Interviewer: The binder covers a surface of Peptidase M56 from Bacillota made of strands, short helices and methionine-bearing loops.

The target is: MPYYFYPYWFIRPSPSRQKLYLNSDYNIKFYYPEYWMKMAGYEERYGFQMEFFQISLLSDNSLSLDQITHQEAFHQIRPYGSQPSIKNINVQGQSARLILPSSDQPHEMMKQAAIIVTYPTPIQLSGRKYEYFILWADTSHIQMIIQSLQFLKQ

The starting minibinder, 72 residues long, is: MSERKREILERLERLEEEVERIYVRLMEIAHKKIGGEDRALLRYVENAIWLSYLNAMEILAFMKEYVKRSEQ

Computed backbone of the complex, before any changes:
């Protein structure tokens, strides 16, 4: 009787090795799966197949965190579906908004979620002032990215 | 490997190259036409382009393996 026994065919894979994303211009760092690759032609996007993160600075200086979050979550093309979930959380002591998709999110969005984070000190870059950044990631990876996210300087 | 098999595999590889060129072109158009005007639309279009590319490449990889393993 061929016998496979539970320990080794039910063994969880070792935790994936992680790699550091460090961007001094954006003043942030965090860890992501090592097997993800930087995607050429994108603004700060890394991924593998349907797993990813992407980052952008937000330049709408006259808008509050809640206003910017509402624009993202309830955009007319419904990038998070018809009933996205918005959670108020803190990241490194800063106000943040986590956007999670509803079940009717378009398949093309690859389960995209987002977090919008307030900078402790606005970023000055190329003559513009940025009070927030947005990080998109697939829903299954966004929490692990948020957990390791840190500002390089306060 | 038979001449017919080799010819089919070469055509599939040329299709992979064409899919790659289409992907690059679509990304260039999306960034040029949408750019920073609508970040949500750009993310949607980027994701849609990537997903379409990924699906096309997976299908071509499957077809190549099928041809490699088929009898002569």
């Amino acid at each position: 009787m061929p016998y496979y026994f539970y320990p080794y065919w039910f063994i969880r894979p070792s935790p994936s090795r992680q790699k550091l994303y460090l961007n001094s211009d954006y003043n942030i760092k965090f860890y992501y799966p090592e097997y993800w690759m930087k995607m050429a032609g994108y603004e700060e996007r890394y991924g593998f197949q349907m797993e990813f993160f992407q980052i952008s600075l937000l330049s709408d200086n006259s808008l509050s965190l809640d206003q910017i979050t509402h624009q993202e979550a309830f955009h007319q093309i419904r990038p998070y579906g018809s009933q996205p979930s918005i959670k108020n959380i803190n990241v490194q002591g800063q106000s943040a908004r986590l956007i999670l998709p509803s079940s009717d999110q378009p398949h093309e969005m690859m389960k995209q979620a987002a977090i919008i984070v307030t900078y402790p000190t606005p970023i000055q870059l190329s003559g513009r002032k940025y009070e927030y950044f947005i990080l998109w990631a697939d829903t299954s990876h966004i929490q692990m990215i948020i957990q390791s996210l840190q500002f390089l300087k306060q | 490997m038979s001449e017919r098999k080799r010819e089919i595999l070469e055509r599939l590889e040329r299709l992979e190259e064409e899919v790659e060129r289409i992907y690059v072109r679509l990304m260039e158009i999306a960034h040029k036409k949408i750019g920073g005007e609508d970040r949500a639309l750009l993310r949607y279009v980027e994701n849609a382009i990537w997903l379409s590319y990924l699906n096309a490449m997976e299908i071509l990889a499957f077809m190549k393996e099928y041809v490699k393993r088929s009898e002569q």

How do they meet?

Designer: The binder's second helix supplies most of the contacts, helped by the first helix and the connecting loop. Every structure and binding effect here is computed, and none is measured. Edited residues always belong to the binder, and the partners they touch to the target.

Interviewer: We begin with Leu41Val+Arg43Met+Glu46Ile+Asn47Asp. Leu41 touches Ile77, Arg43 and Glu46 hydrogen-bond to Gln54, and Asn47 bonds to Arg45 and Gln112. Is predicted binding diminished?

Designer: Yes, greatly, and no reliable bound arrangement emerges. Disrupting that polar network is a plausible cause, though no single edit can be blamed. The starting design remains the incumbent, the best so far and the basis for each variant until displaced.

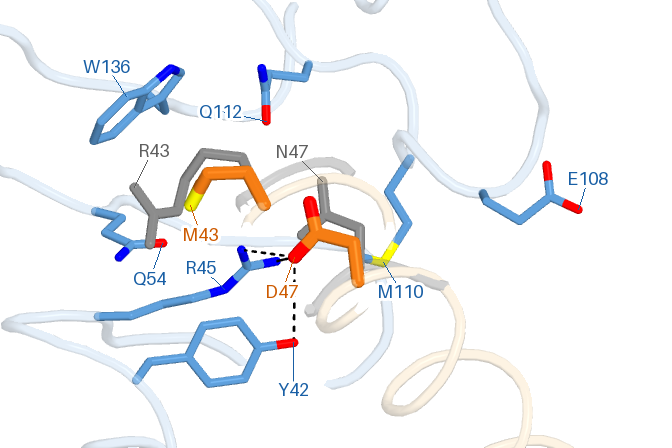
Asn47Asp and Arg43Met near target Arg45, Gln54 and Gln112, with old side chains gray, new ones orange and target residues blue. In every panel, a dashed line is a polar contact in that particular model; the text goes by what most predictions agree on, which may be fewer bonds.

Interviewer: Ala48Tyr enlarges a residue resting against Glu108. Is it predicted to bind worse than the incumbent?

Designer: No, they're comparable, so the incumbent stays. Tyrosine still meets only Glu108, suggesting that the extra bulk finds little to do.

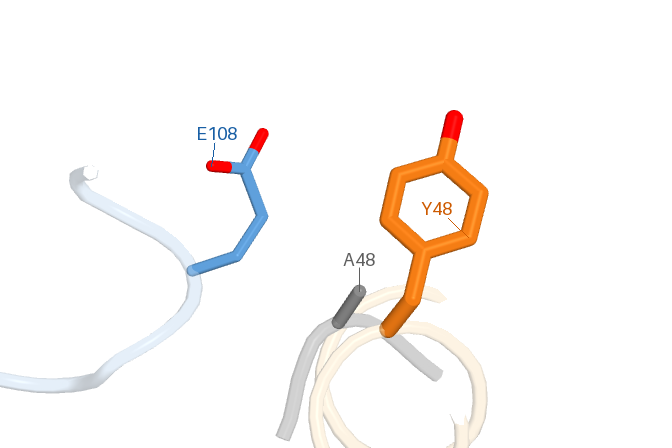
Ala48Tyr beside target Glu108.

Interviewer: Take Arg39Glu+Ala40Val+Ala48Lys+Ile59Ser. Arg39 forms a salt bridge with Glu72 and lies against Leu58 and Trp136. Binder Ala40 touches His75, Ala48 touches Glu108, and Ile59 has no steady partner. Is this tolerated without loss of predicted affinity?

Designer: No, modelled affinity drops. Val40 reaches His75, Ile77 and Pro79, Lys48 keeps Glu108, and Ser59 stays unengaged. Glu39 loses its partners, perhaps repelled by Glu72, but the effects aren't separable.

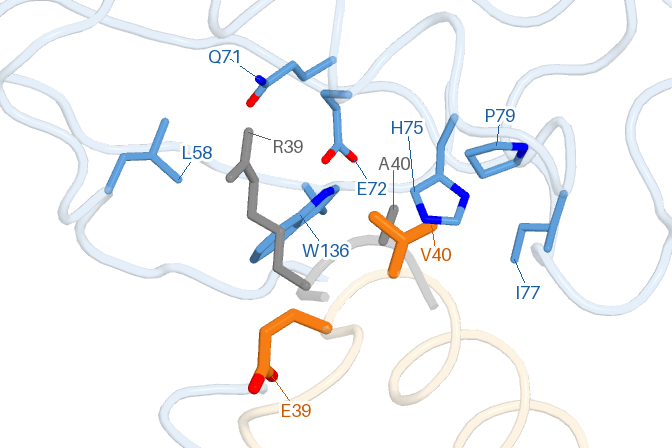
Ala40Val and Arg39Glu near target Glu72, His75, Ile77 and Pro79.

Interviewer: Leu51Pro replaces a leucine nestled against Met50, His107 and Met110. Is computed binding diminished?

Designer: Yes, severely, with no dependable placement. Proline probably distorts the second helix while removing a hydrophobic contact.

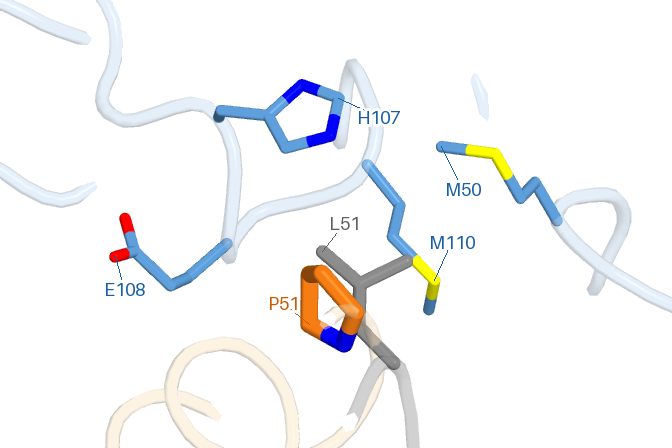
Leu51Pro laid onto the incumbent's pose, near target Met50, His107 and Met110.

Interviewer: Tyr23Asp+Arg39Asp+Ala40Leu+Leu51Lys changes residues touching Tyr42, Glu72, His75 and Met110, respectively. Is it expected to bind worse than the incumbent?

Designer: Yes, far worse, and its position is uncertain. Putting charges against hydrophobic or like-charged surfaces could be responsible.

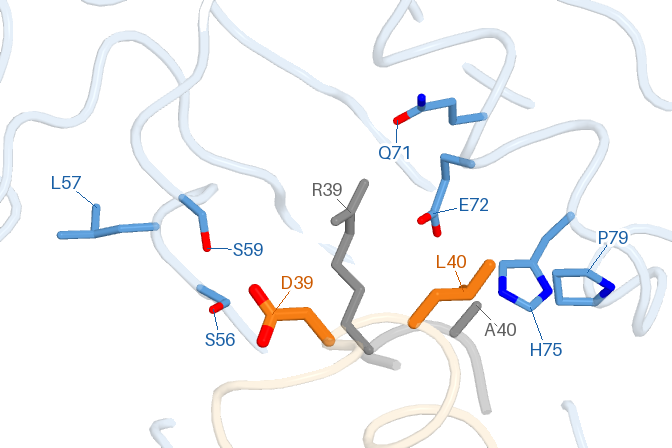
Arg39Asp and Ala40Leu near target Glu72, His75 and Pro79.

Interviewer: Arg39Tyr alone replaces the arginine touching Leu58, Glu72 and Trp136. Is it tolerated without loss of predicted affinity?

Designer: Yes, computed affinity is about unchanged, and the incumbent stays. Tyrosine finds no steady partner, so the salt bridge appears dispensable.

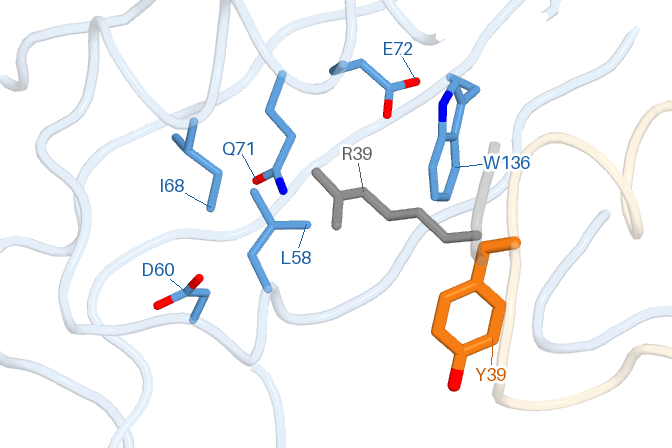
Arg39Tyr near target Leu58, Glu72 and Trp136.

Interviewer: Asp38Ala trims the loop residue that hydrogen-bonds to His75. Is predicted binding diminished?

Designer: Yes, sharply, and no convincing complex forms. Alanine's side chain cannot make that bond, and aspartate may also stabilize the start of the second helix.

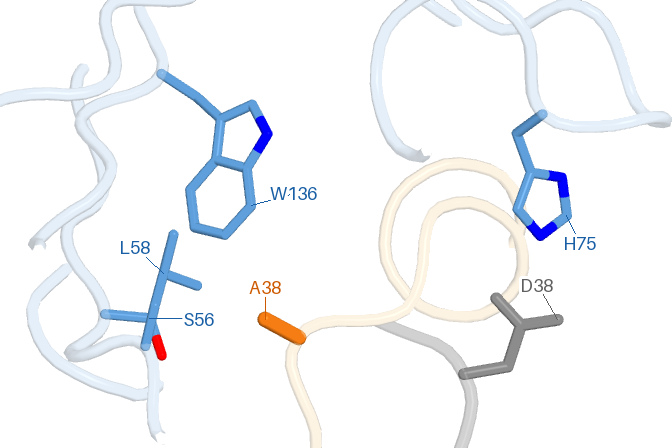
Asp38Ala laid onto the incumbent's pose, near target His75.

Interviewer: Leu41Met alters a contact with Ile77. Is modelled binding worse than the incumbent's?

Designer: No, it's comparable, and the edit isn't kept. Methionine also leans on Ile77, so either hydrophobic side chain seems adequate.

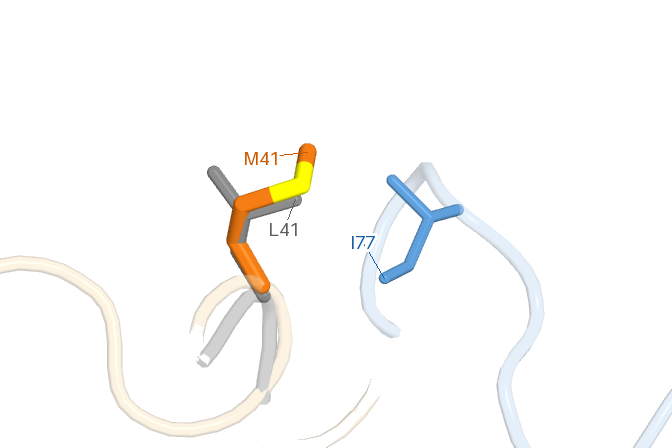
Leu41Met beside target Ile77.

Interviewer: Arg43Lys keeps the charge of a residue that bonds to Gln54 and rests on Trp136. Is it tolerated without loss of predicted affinity?

Designer: No, expected affinity falls. Lysine retains both partners and touches Gln112, but its charge sits close to the target's Arg45. Repulsion may explain the cost.

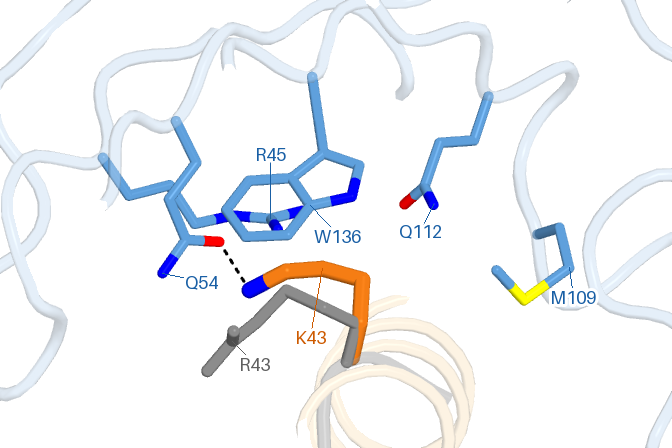
Arg43Lys among target Arg45, Gln54, Gln112 and Trp136.

Interviewer: Consider Arg39Glu+Leu41Ile+Tyr44Ser+Glu46Ala. Tyr44 covers Ile77, Pro106, Glu108 and Met109, while the others touch Glu72, Ile77 and Tyr42, respectively. Is computed binding diminished?

Designer: Yes, greatly, leaving no trustworthy pose. Losing the broad tyrosine ring is a likely contributor, though this round doesn't isolate it.

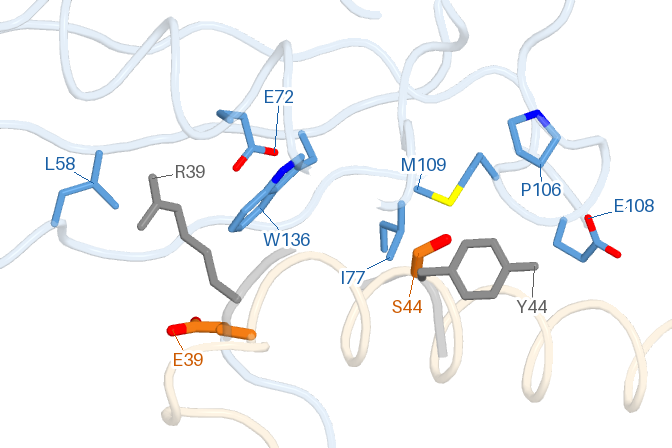
Arg39Glu and Tyr44Ser laid onto the incumbent's pose, near target Glu72, Ile77 and Met109.

Interviewer: Asn47Leu replaces the residue bonding to Arg45 and Gln112. Is it predicted to bind worse than the incumbent?

Designer: Yes, much worse, with its placement unresolved. Leucine is similar in size but lacks the amide, suggesting that this site needs hydrogen bonds.

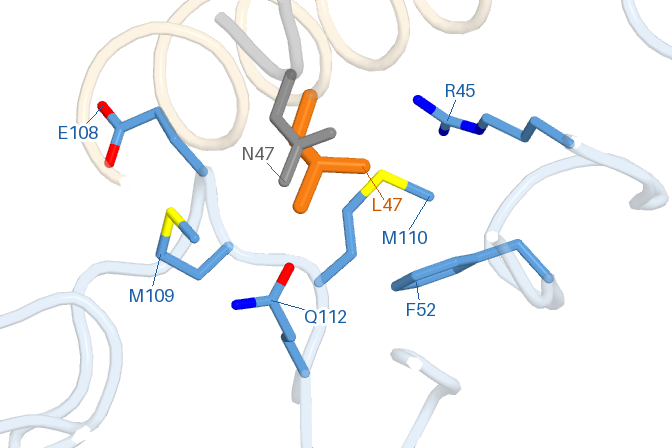
Asn47Leu near target Arg45, Met110 and Gln112.

Interviewer: Trp50Tyr shrinks a ring that touches Met39 and Met110 and bonds to the backbone of Gln49. Is it tolerated without loss of predicted affinity?

Designer: Yes, and modelled affinity even improves, making this the incumbent. Tyrosine preserves those interactions and also fits against Tyr42 and Gln49, so the smaller ring may seat better. Binder Tyr23 now engages target Ala40, while binder Glu46 loses its bond to Gln54.

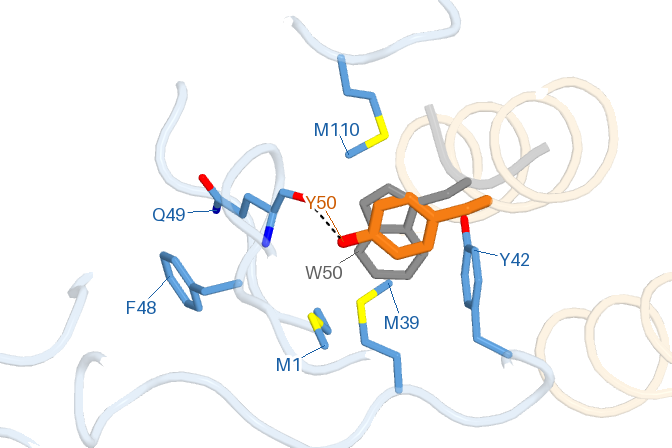
Trp50Tyr among target Met39, Tyr42, Gln49 and Met110.

Interviewer: Now Asp38Pro+Leu51Val+Leu54Met+Ala61Ser. Asp38 bonds to His75, Leu51 touches Met50, Glu108 and Met110, Leu54 touches Gln49, and Ala61 has no steady partner. Is predicted binding diminished?

Designer: Yes, by a lot. Pro38 touches His75 without the hydrogen bond, and Val51 keeps only Met110. Met54 adds Met50 and Ser61 grazes Trp9, but the losses probably outweigh these gains.

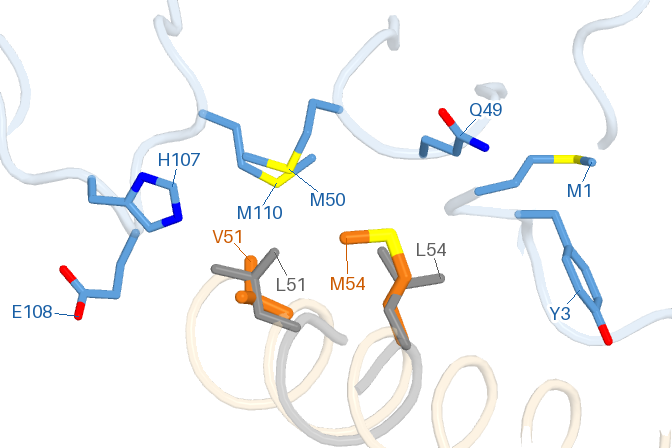
Leu51Val and Leu54Met near target Gln49, Met50 and Met110.

Interviewer: In Glu46Asn+Leu51His+Leu54Trp+Glu65Tyr, the original Glu46 meets Tyr42, the leucines cover Gln49, Met50 and Met110, and Glu65 lacks a partner. Is computed binding worse than the incumbent's?

Designer: Yes, far worse, with no credible docked position. A polar histidine against methionines or a bulky tryptophan might interfere, but that is conjecture.

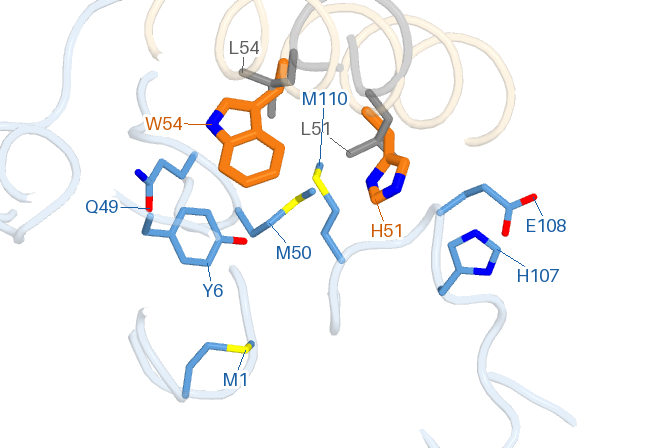
Leu51His and Leu54Trp near target Gln49, Met50 and Met110.

Interviewer: Glu46Gln neutralizes the residue that lies against Tyr42 and shares a backbone hydrogen bond with it. Is it tolerated without loss of predicted affinity?

Designer: Yes, and expected affinity rises, so it becomes the incumbent. Glutamine keeps those contacts and bonds to the backbone of Gly41, as binder His31 stops doing so. Its ability to donate a hydrogen bond, or the removal of charge, may help.

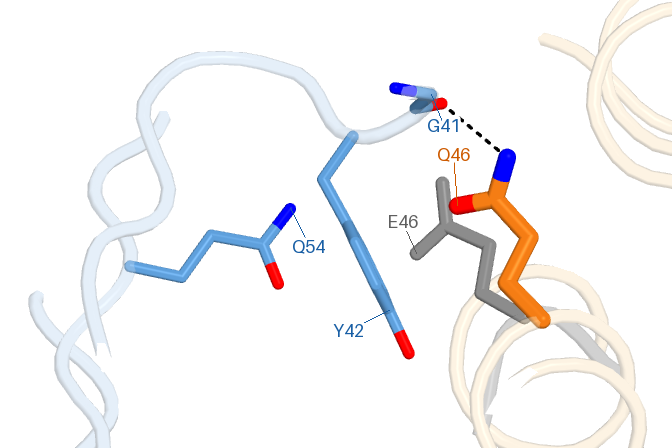
Glu46Gln near target Gly41, Tyr42 and Gln54.

Interviewer: Tyr23Asn shortens a first-helix residue that rests on target Ala40 and bonds to its backbone. Is modelled binding diminished?

Designer: Yes, heavily. Asparagine only brushes Tyr42, apparently too short to hold that target loop, and binder Gln46 loses its bond to Gly41.

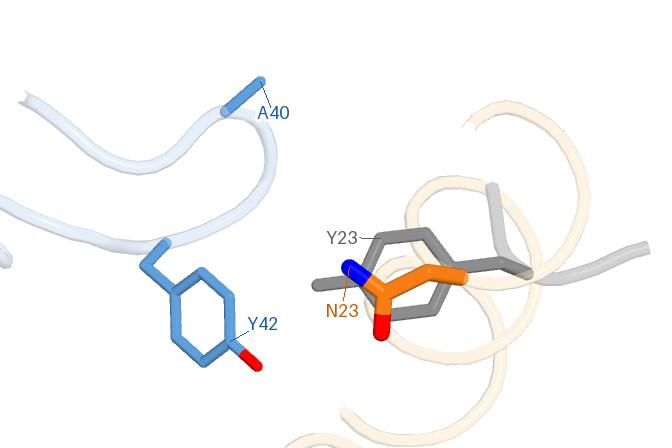
Tyr23Asn near target Ala40 and Tyr42.

Interviewer: Glu13Gly changes a first-helix residue with no lasting target contact. Is it predicted to bind worse than the incumbent?

Designer: No, they're comparable, and the incumbent stands. Glycine makes no contact either, which probably explains the indifference.

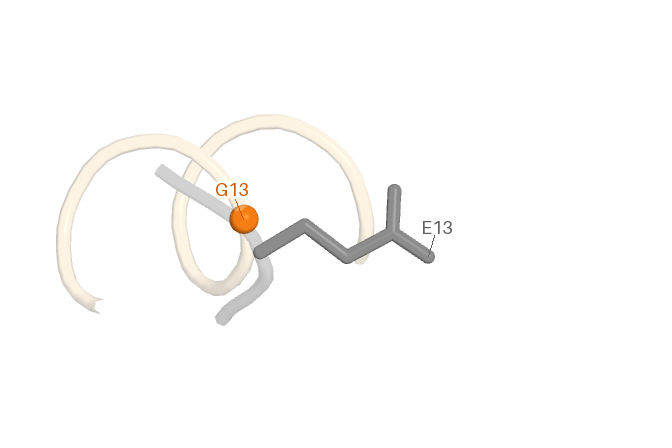
Glu13Gly, with no target residue close enough to draw.

Interviewer: In Val24Met+Ile29Lys+Ala40Val+Phe62Ala, only binder Ala40 starts with steady partners, His75 and Ile77. Is this tolerated without loss of predicted affinity?

Designer: Yes, and computed affinity improves, so all four are kept. Met24 reaches target Ala40 and Gly41, Val40 adds Glu72 and Pro79, and Lys29 and Ala62 stay unengaged. Fuller packing may outweigh binder Gln46 losing its bond to Gly41, though no edit earns individual credit.

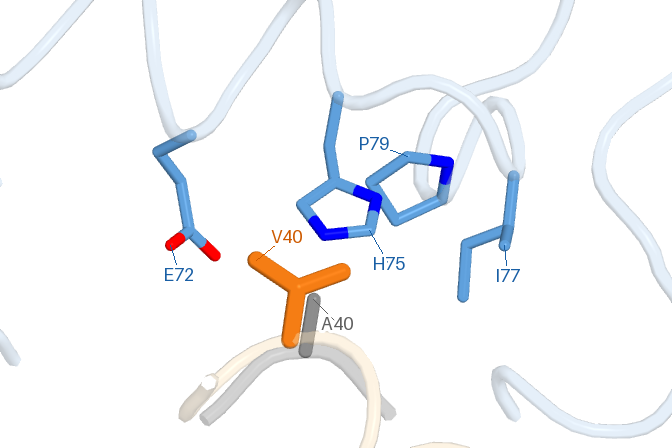
Ala40Val among target Glu72, His75, Ile77 and Pro79.

Interviewer: Which design is best overall?

Designer: The one carrying Val24Met+Ile29Lys+Ala40Val+Glu46Gln+Trp50Tyr+Phe62Ala, which is predicted to bind far better than the start.

Its sequence is: MSERKREILERLERLEEEVERIYMRLMEKAHKKIGGEDRVLLRYVQNAIYLSYLNAMEILAAMKEYVKRSEQ

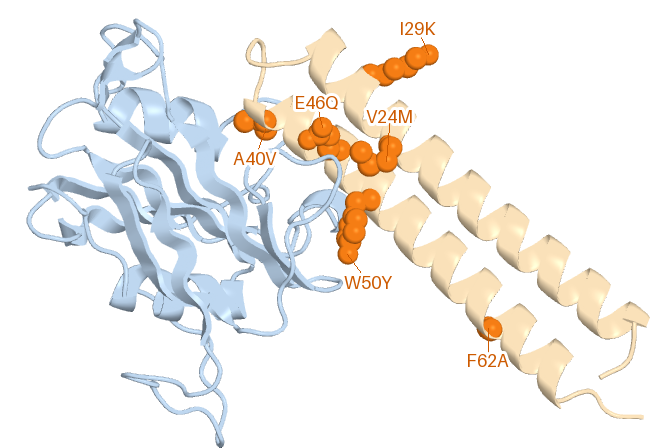
The whole final complex, with the target pale blue, the binder pale orange and side chains that differ from the start as orange spheres.

Interviewer: What does this target want from a binder?

Designer: The predictions favor a polar center flanked by hydrophobic packing. At the center, they prefer binder Arg43 against target Gln54 and Trp136, Asn47 bonding to target Arg45, and neutral Gln46 beside target Tyr42. Around it, they favor binder Tyr50 and Leu51 on the target's methionines, Tyr23 reaching target Ala40, and Asp38 bonding to target His75. Binder Tyr44, Met24 and Val40 also look useful, though that evidence comes only from combined edits.

Binder positions 13, 39, 41 and 48 each accept a substitution with little predicted change. The predictions argue against proline at 51, lysine at 43, a short side chain at 23, and stripping the hydrogen-bonding groups from 38 or 47. More tentatively, they discourage an acidic residue at 39 or a polar one at 51.